Designing a minibinder for a Leptospira anti-sigma factor antagonist

Our target is an anti-sigma factor antagonist from Leptospira, with this sequence: MIENWDDYTVESGDFKMEVLQQRFVPLPESAVYFELSGEINLYNSQVMKENLEILISKGIHHLFLNFEQVSYIDSSGLGVCLGIHSRLVKQQGYIRIVSPSEKVRYVLELTKLKSLLQIFPTLEQAIAHT

The site is a mostly helical surface with adjoining loops, where leucines and valines lie among serines and charged side chains.

We rank variants of a helical, 91-residue minibinder, starting from: NNVDDYSQDELHGLAGIPILFLYDMIYEVFQDHPGLTSDDLMDIFKKQLDEDLKKLADKLGVDVDQLKDRLKELIEFNERMMQEFIDLIVN

Predicted starting complex, target first:
Amino acid sequence: MIENWDDYTVESGDFKMEVLQQRFVPLPESAVYFELSGEINLYNSQVMKENLEILISKGIHHLFLNFEQVSYIDSSGLGVCLGIHSRLVKQQGYIRIVSPSEKVRYVLELTKLKSLLQIFPTLEQAIAHT
Amino acid sequence: NNVDDYSQDELHGLAGIPILFLYDMIYEVFQDHPGLTSDDLMDIFKKQLDEDLKKLADKLGVDVDQLKDRLKELIEFNERMMQEFIDLIVN
């Protein structure tokens, strides 16, 4: 188990991804819960992808991404989420998007691929999903 | 109009919409034609993206080659992401 995740932070311009502490809802084995903020666009999607791939290579199988503070996402951000999903599925893992704003959820749901991106209103629901 | 009349953020936003729907298109094409290879699907994606960028350039009144030059990084990144998606659905 990786013990340094509590300090893990990624920044790129206005975009930020950092471990979000949870006191009352235990995460599954090999999981990390991140809060993302700002816009997910071409420039920071590359940084996001690289860092998430490093975590997966080090044994993370279950990613929970809180999108509550994400103001915008485009095709580059969608593509990263789908690519990470593809990699985690091979390891019997998943990526789950938690609490997207109504605007961002609408963009993610414009495609028929929303079922691949497993979207939940709360972390509790994301953890409970089987 | 001139491509220089648009910020990079504006161009990325306008191009991003058709790219989002190309994921749906590729998924549906493979479901209808499961014998297609990953290379076939990537060729279909690239052809459709080129057509969609031509339509966008016409709508904006700008030169398509200048638009593609401004979108080069977006196109290259999304080609890589589409390849990863195609590998997911084919395998």

Every structure here is computed, and every verdict on binding is a prediction drawn from a modelled interface rather than a measurement. Mutations are always in the binder. Each candidate is built on the best design so far, called the reference, and compared with it.

Q: The first candidate has F to Y at position 77 and N to H at position 78, in helix 3. F77 rests against the target's L42, S45, Q46, S76 and V80, while N78 hydrogen-bonds to its S75 and S76. How does the pair change affinity?

A: It is predicted to lower it, and no reliable bound structure emerges. Larger side chains may crowd this patch, but neither mutation can be blamed alone.

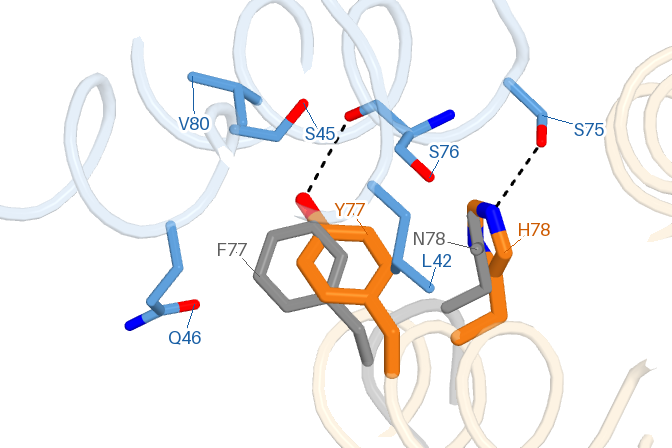
Mutations F to Y at 77 and N to H at 78 (old gray, new orange), with target L42, S45, Q46, S75, S76 and V80 (blue). These views use one predicted model apiece and draw its polar contacts as dashes; the discussion ignores those that don't recur across predictions.

Q: M81, in helix 3, lies against the target's K49, G79 and V80. Would you estimate that M to H at position 81 strengthens, weakens or preserves binding?

A: Weakens, by this estimate, and the binder's placement becomes uncertain. Flexible, nonpolar methionine may fit over the glycine and valine better than a polar ring.

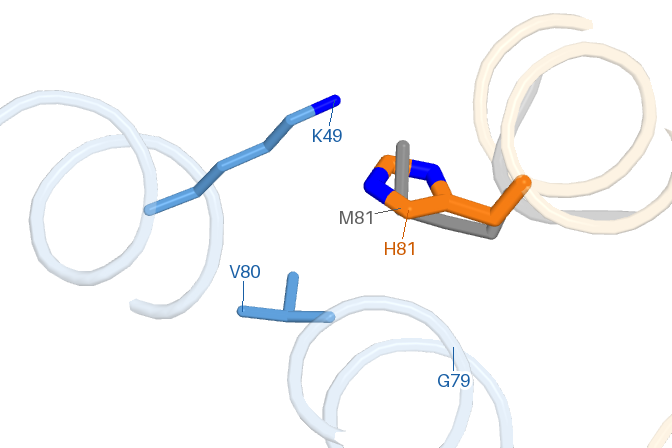
M to H at 81, with target K49, G79 and V80.

Q: Take Y to M at position 27, in helix 1, where tyrosine touches target L113, together with F to Y at position 77, in the patch around target L42. Does this candidate bind more tightly than the reference?

A: No, predicted binding is weaker. Without a trustworthy pose, contacts cannot say which mutation is responsible.

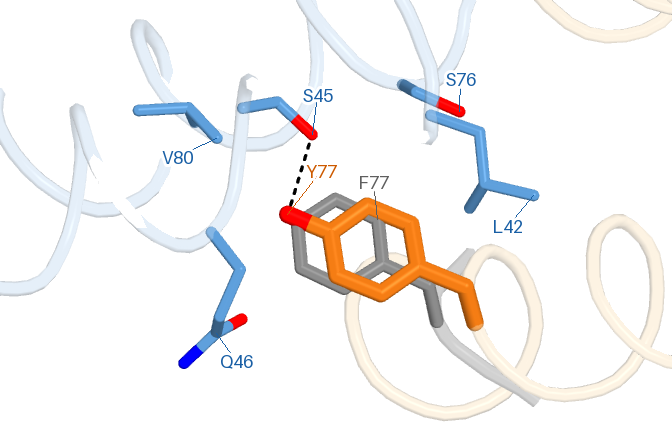
F to Y at 77, with target L42, S45, Q46, S76 and V80.

Q: E28, in helix 1, forms a salt bridge with target K112. What does E to K at position 28 do to affinity?

A: The prediction is little change, so E28 stays. Lysine finds no lasting partner, suggesting that the bridge contributes little, as is common for charge pairs exposed to water.

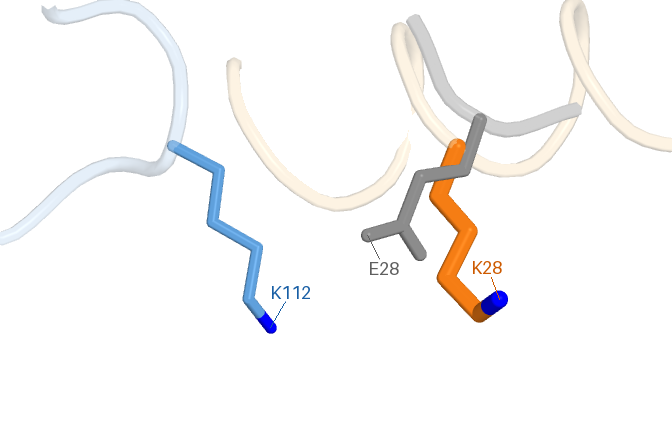
E to K at 28, with target K112.

Q: What is your estimate for F to A at position 77, where the ring meets the target's L42, S45, Q46, S76 and V80?

A: Modelled binding weakens, and no dependable pose results. Alanine may offer this partly polar patch too little, having neither reach nor a hydrogen-bonding side chain.

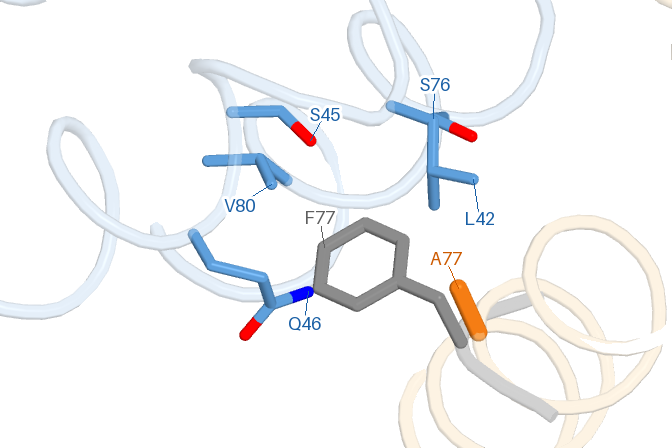
F to A at 77, with target L42, S45, Q46, S76 and V80.

Q: Now combine D to K at position 9, in helix 1, with L to N at position 88, in helix 3. D9 has no regular partner, and L88 touches the target's H85 and S86. Is binding tighter?

A: Yes, it is predicted to be far tighter, and both mutations enter the reference. K9 forms a salt bridge with target E39, while N88 touches target S86 and hydrogen-bonds to K90. Elsewhere, the binder's G16 backbone hydrogen-bonds to target S75, and binder I17 meets target D74. Both new side chains plausibly suit their polar surroundings, but we cannot divide the credit.

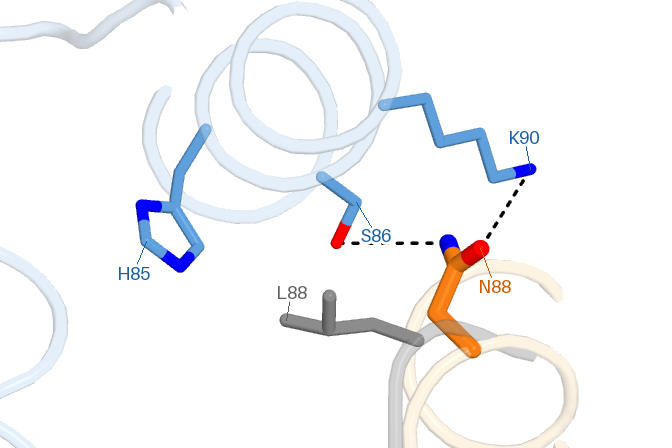
L to N at 88, with target H85, S86 and K90.

Q: Residue Q8, in helix 1, only grazes target Y43. How does Q to L at position 8 change affinity?

A: Computed affinity falls sharply. Leucine also just grazes Y43, so local contacts do not explain the drop. Farther off, the binder's G16 and I17 lose their new contacts, while its N88 settles against target K90.

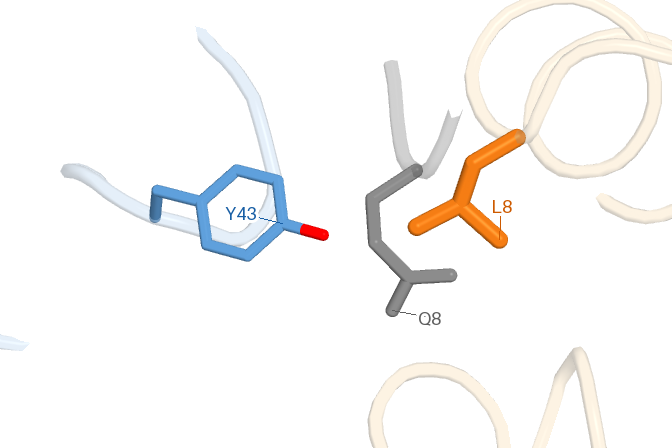
Q to L at 8, with target Y43.

Q: N88 touches target S86 and hydrogen-bonds to K90. Does N to Q at position 88 strengthen, weaken or preserve binding?

A: It weakens it in the prediction. Glutamine keeps the S86 contact but loses the hydrogen bond, perhaps because an extra carbon misplaces the amide.

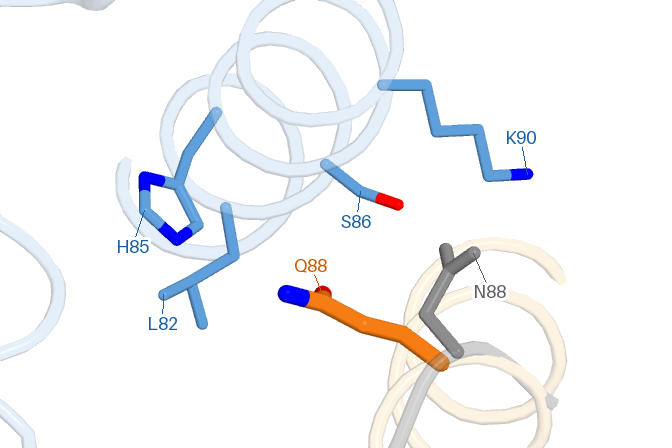
N to Q at 88, with target L82, H85, S86 and K90.

Q: The binder's L74, in helix 3, leans on target L42. Does L to F at position 74 give tighter binding?

A: Yes, modelled binding is tighter, and F74 joins the reference. The ring still meets L42 and may cover it more fully. Binder K9 and L20 gain contacts with target Y72 and L110 respectively, and binder D24 hydrogen-bonds to target T111. The binder's G16 and I17 contacts vanish here too, so they appear dispensable.

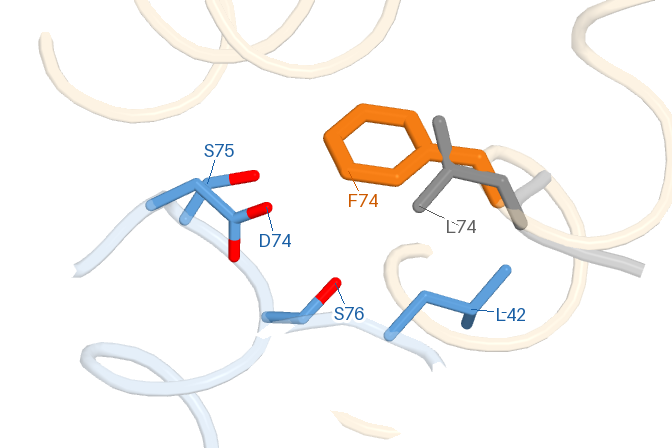
L to F at 74, with target L42, D74, S75 and S76.

Q: F21, in helix 1, now only brushes target L110. How does F to Y at position 21 affect affinity?

A: Expected affinity is about the same, and we keep F21. Tyrosine brushes L110 just as lightly, its hydroxyl apparently adding nothing.

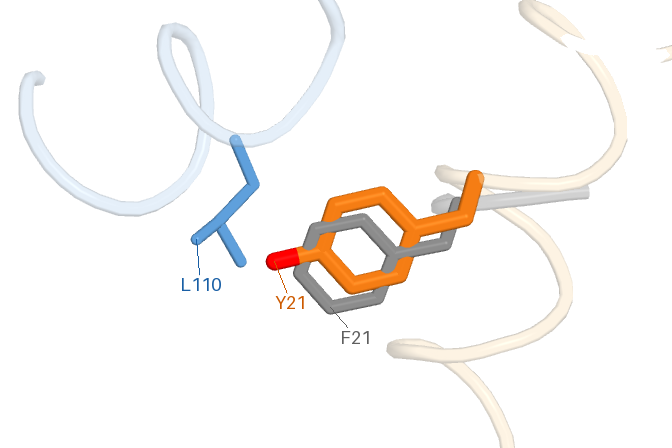
F to Y at 21, with target L110.

Q: E84, in helix 3, makes a salt bridge with target K49 but sits near the target's like-charged E53. What would you estimate for E to S at position 84?

A: Binding weakens, by this estimate. Serine scarcely reaches target G83 and the bridge is gone, so attraction to K49 seems to outweigh repulsion from E53.

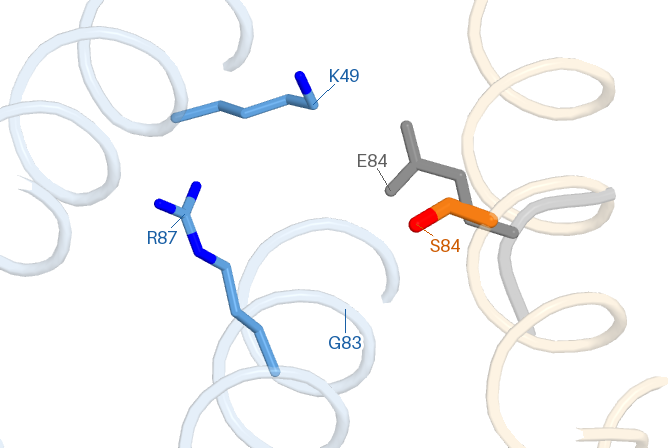
E to S at 84, with target K49, G83 and R87.

Q: D24, in helix 1, contacts the target's T111 and K112, hydrogen-bonding to the former and to the latter's backbone. With D to V at position 24, does the candidate bind more tightly?

A: Yes, it is predicted to, and V24 is carried forward. Valine nestles against the target's K112, L113 and L116. Nearby, binder L20 shifts from target L110 to T111 and L113, and binder E28 loses its salt bridge. Covering the leucines with a nonpolar side chain is probably worth more than aspartate's hydrogen bonds.

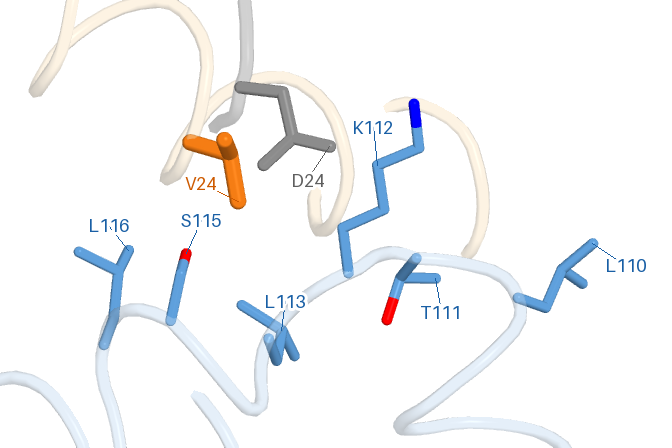
D to V at 24, with target L110, T111, K112, L113, S115 and L116.

Q: Consider D to E at position 52, in helix 2, with Q to K at position 83, in helix 3. Neither original residue consistently touches the target. How does affinity respond?

A: It holds about level in the prediction, and the reference stands. Both replacements also stay off the interface.

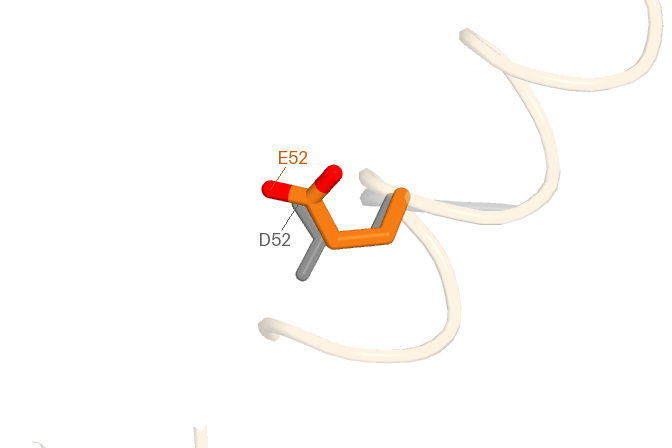
D to E at 52, with no target residue near enough to draw.

Q: The binder's E79, in helix 3, also lacks a steady target partner. Does E to K at position 79 strengthen, weaken or preserve binding?

A: Preserves it, by this estimate, and E79 remains. Lysine engages nothing on the target either, which likely explains why reversing the charge matters so little.

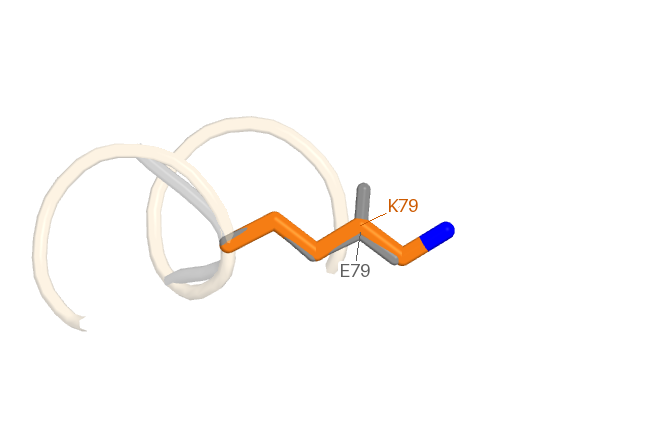
E to K at 79, with no target residue within drawing range.

Q: In helix 3, try E to W at position 73 with F to N at position 77. E73 skims target L42, while F77 covers the target's L42, S45, Q46, S76 and V80. Is binding tighter?

A: No, predicted binding is essentially unchanged, and neither mutation is kept. W73 still only skims L42, while N77 touches L42 and hydrogen-bonds to S76. That bond may offset lost packing, although tryptophan or the mutations already adopted could also cushion the change.

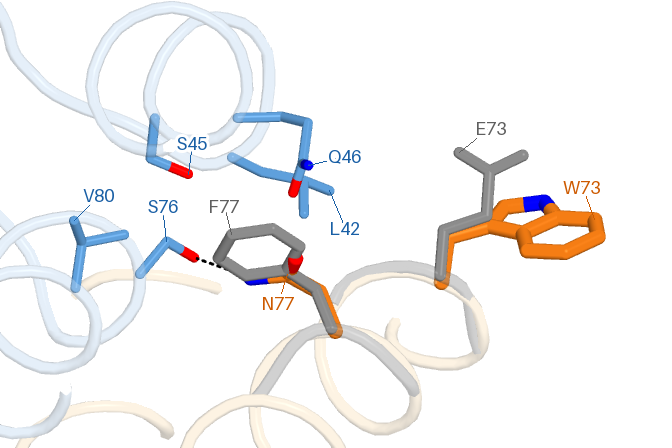
F to N at 77 and E to W at 73, with target L42, S45, Q46, S76 and V80.

Q: In helix 1, F21 now lies on the target's L110 and T111, and Y23 on its G79 and L82. How do F to T at position 21 and Y to F at position 23 change affinity?

A: Computed affinity hardly moves, so the reference stays. T21 makes only glancing contact with T111, and F23 keeps tyrosine's partners. New contacts from binder I17 to target T111 and binder F85 to target L116 may compensate for the missing ring.

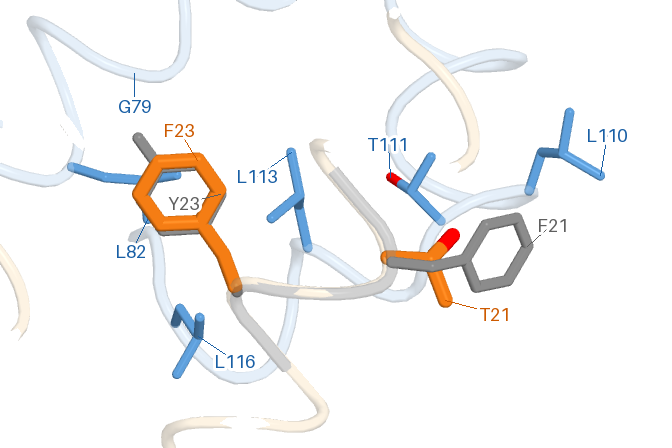
F to T at 21 and Y to F at 23, with target G79, L82, L110 and T111.

Q: K9 pairs with target E39 and rests on target Y72. What is your estimate for K to Y at position 9?

A: Modelled binding is preserved, and K9 is retained. Tyrosine keeps the Y72 contact without the salt bridge, so that charge pair appears optional.

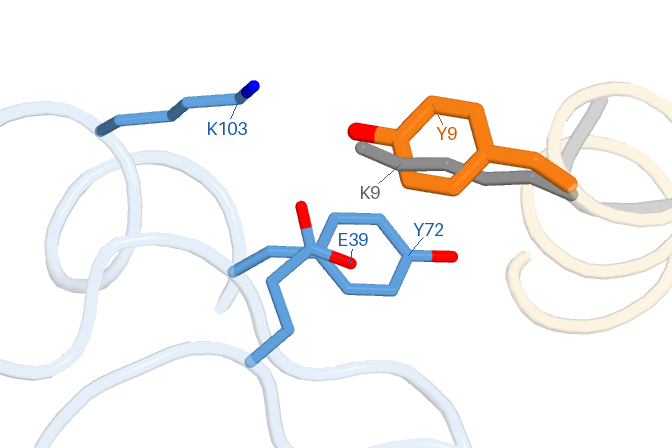
K to Y at 9, with target E39, Y72 and K103.

Q: Y23 sits over the target's G79 and L82. Does Y to L at position 23 tighten binding?

A: No, the prediction is much the same, and Y23 stays. Leucine meets the target's L82 and L113, while binder L20 and V24 lose touch with target L113 and L116 respectively. Nonpolar bulk seems sufficient here, aromatic or not.

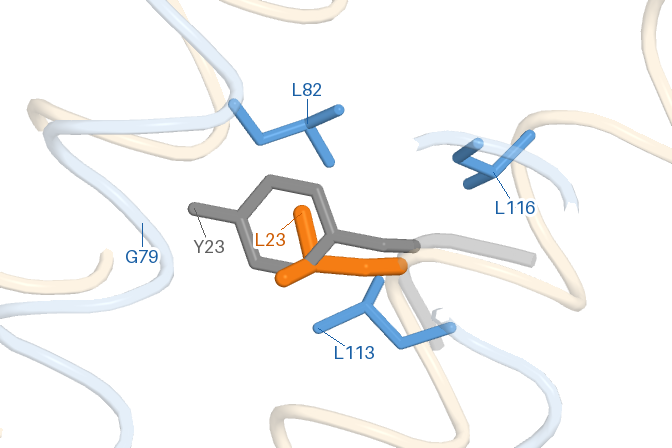
Y to L at 23, with target G79, L82, L113 and L116.

Q: Pair Y to F at position 23, over target G79 and L82, with F to L at position 74, against target L42. What happens to affinity?

A: It is predicted to fall. F23 keeps the same partners, but L74 only brushes the target's L42, D74, S75 and S76, and binder N78 loses its hydrogen bond to S76. Position 74 is the likelier cause, since phenylalanine there helps on its own and position 23 tolerates other changes.

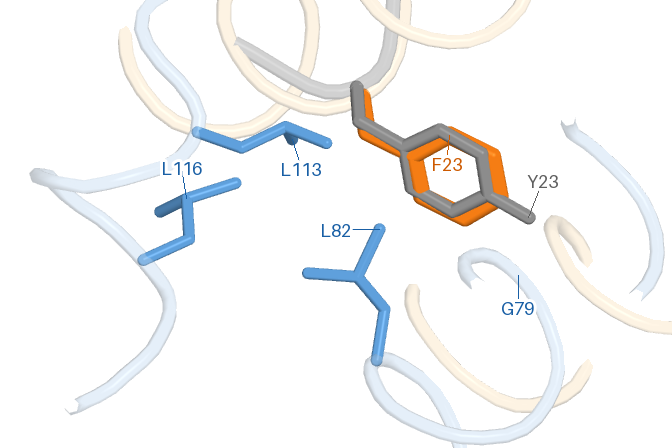
Y to F at 23, with target G79, L82, L113 and L116.

The best design overall carries K9, V24, F74 and N88. Its interface is confidently modelled, and its predicted binding is far better than the start's. Its sequence is: NNVDDYSQKELHGLAGIPILFLYVMIYEVFQDHPGLTSDDLMDIFKKQLDEDLKKLADKLGVDVDQLKDRLKEFIEFNERMMQEFIDNIVN

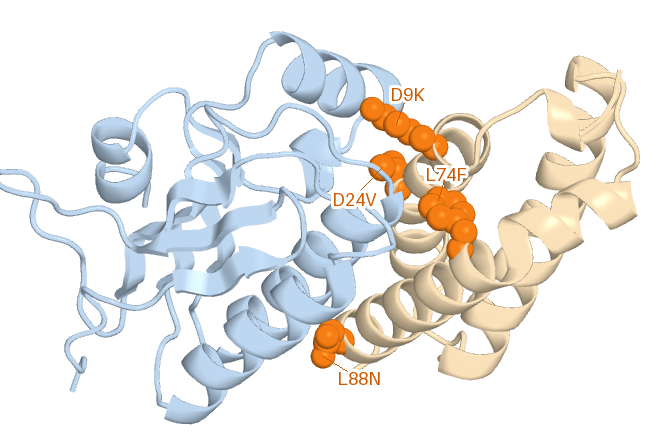
The final complex, with the target pale blue, the binder pale orange and side chains that differ from the start as orange spheres.

So what does this target want from a binder? The predictions favor a largely nonpolar face built from helices 1 and 3. Binder L20, V24 and a sizeable hydrophobic residue at 23 cover the target's L78, L82, L113 and L116. Phenylalanine at 74 suits target L42, and methionine at 81 suits target G79 and V80. Position 77 works with phenylalanine, or with hydrogen-bonding asparagine in the one setting tried.

Around that face, they favor well-placed polar groups: glutamate at 84 opposite target K49, and asparagine at 88 beside target S86. Binder N78 hydrogen-bonds to the target's S75 and S76, though it is never tested alone. Binder positions 9, 21 and 28 allow some latitude, as do those off the interface.

The predictions argue against aspartate at 24, leucine at 8 or 74, alanine at 77, histidine at 81, serine at 84 and glutamine at 88. Tyrosine at 77 is also suspect, although it is only tried alongside other mutations.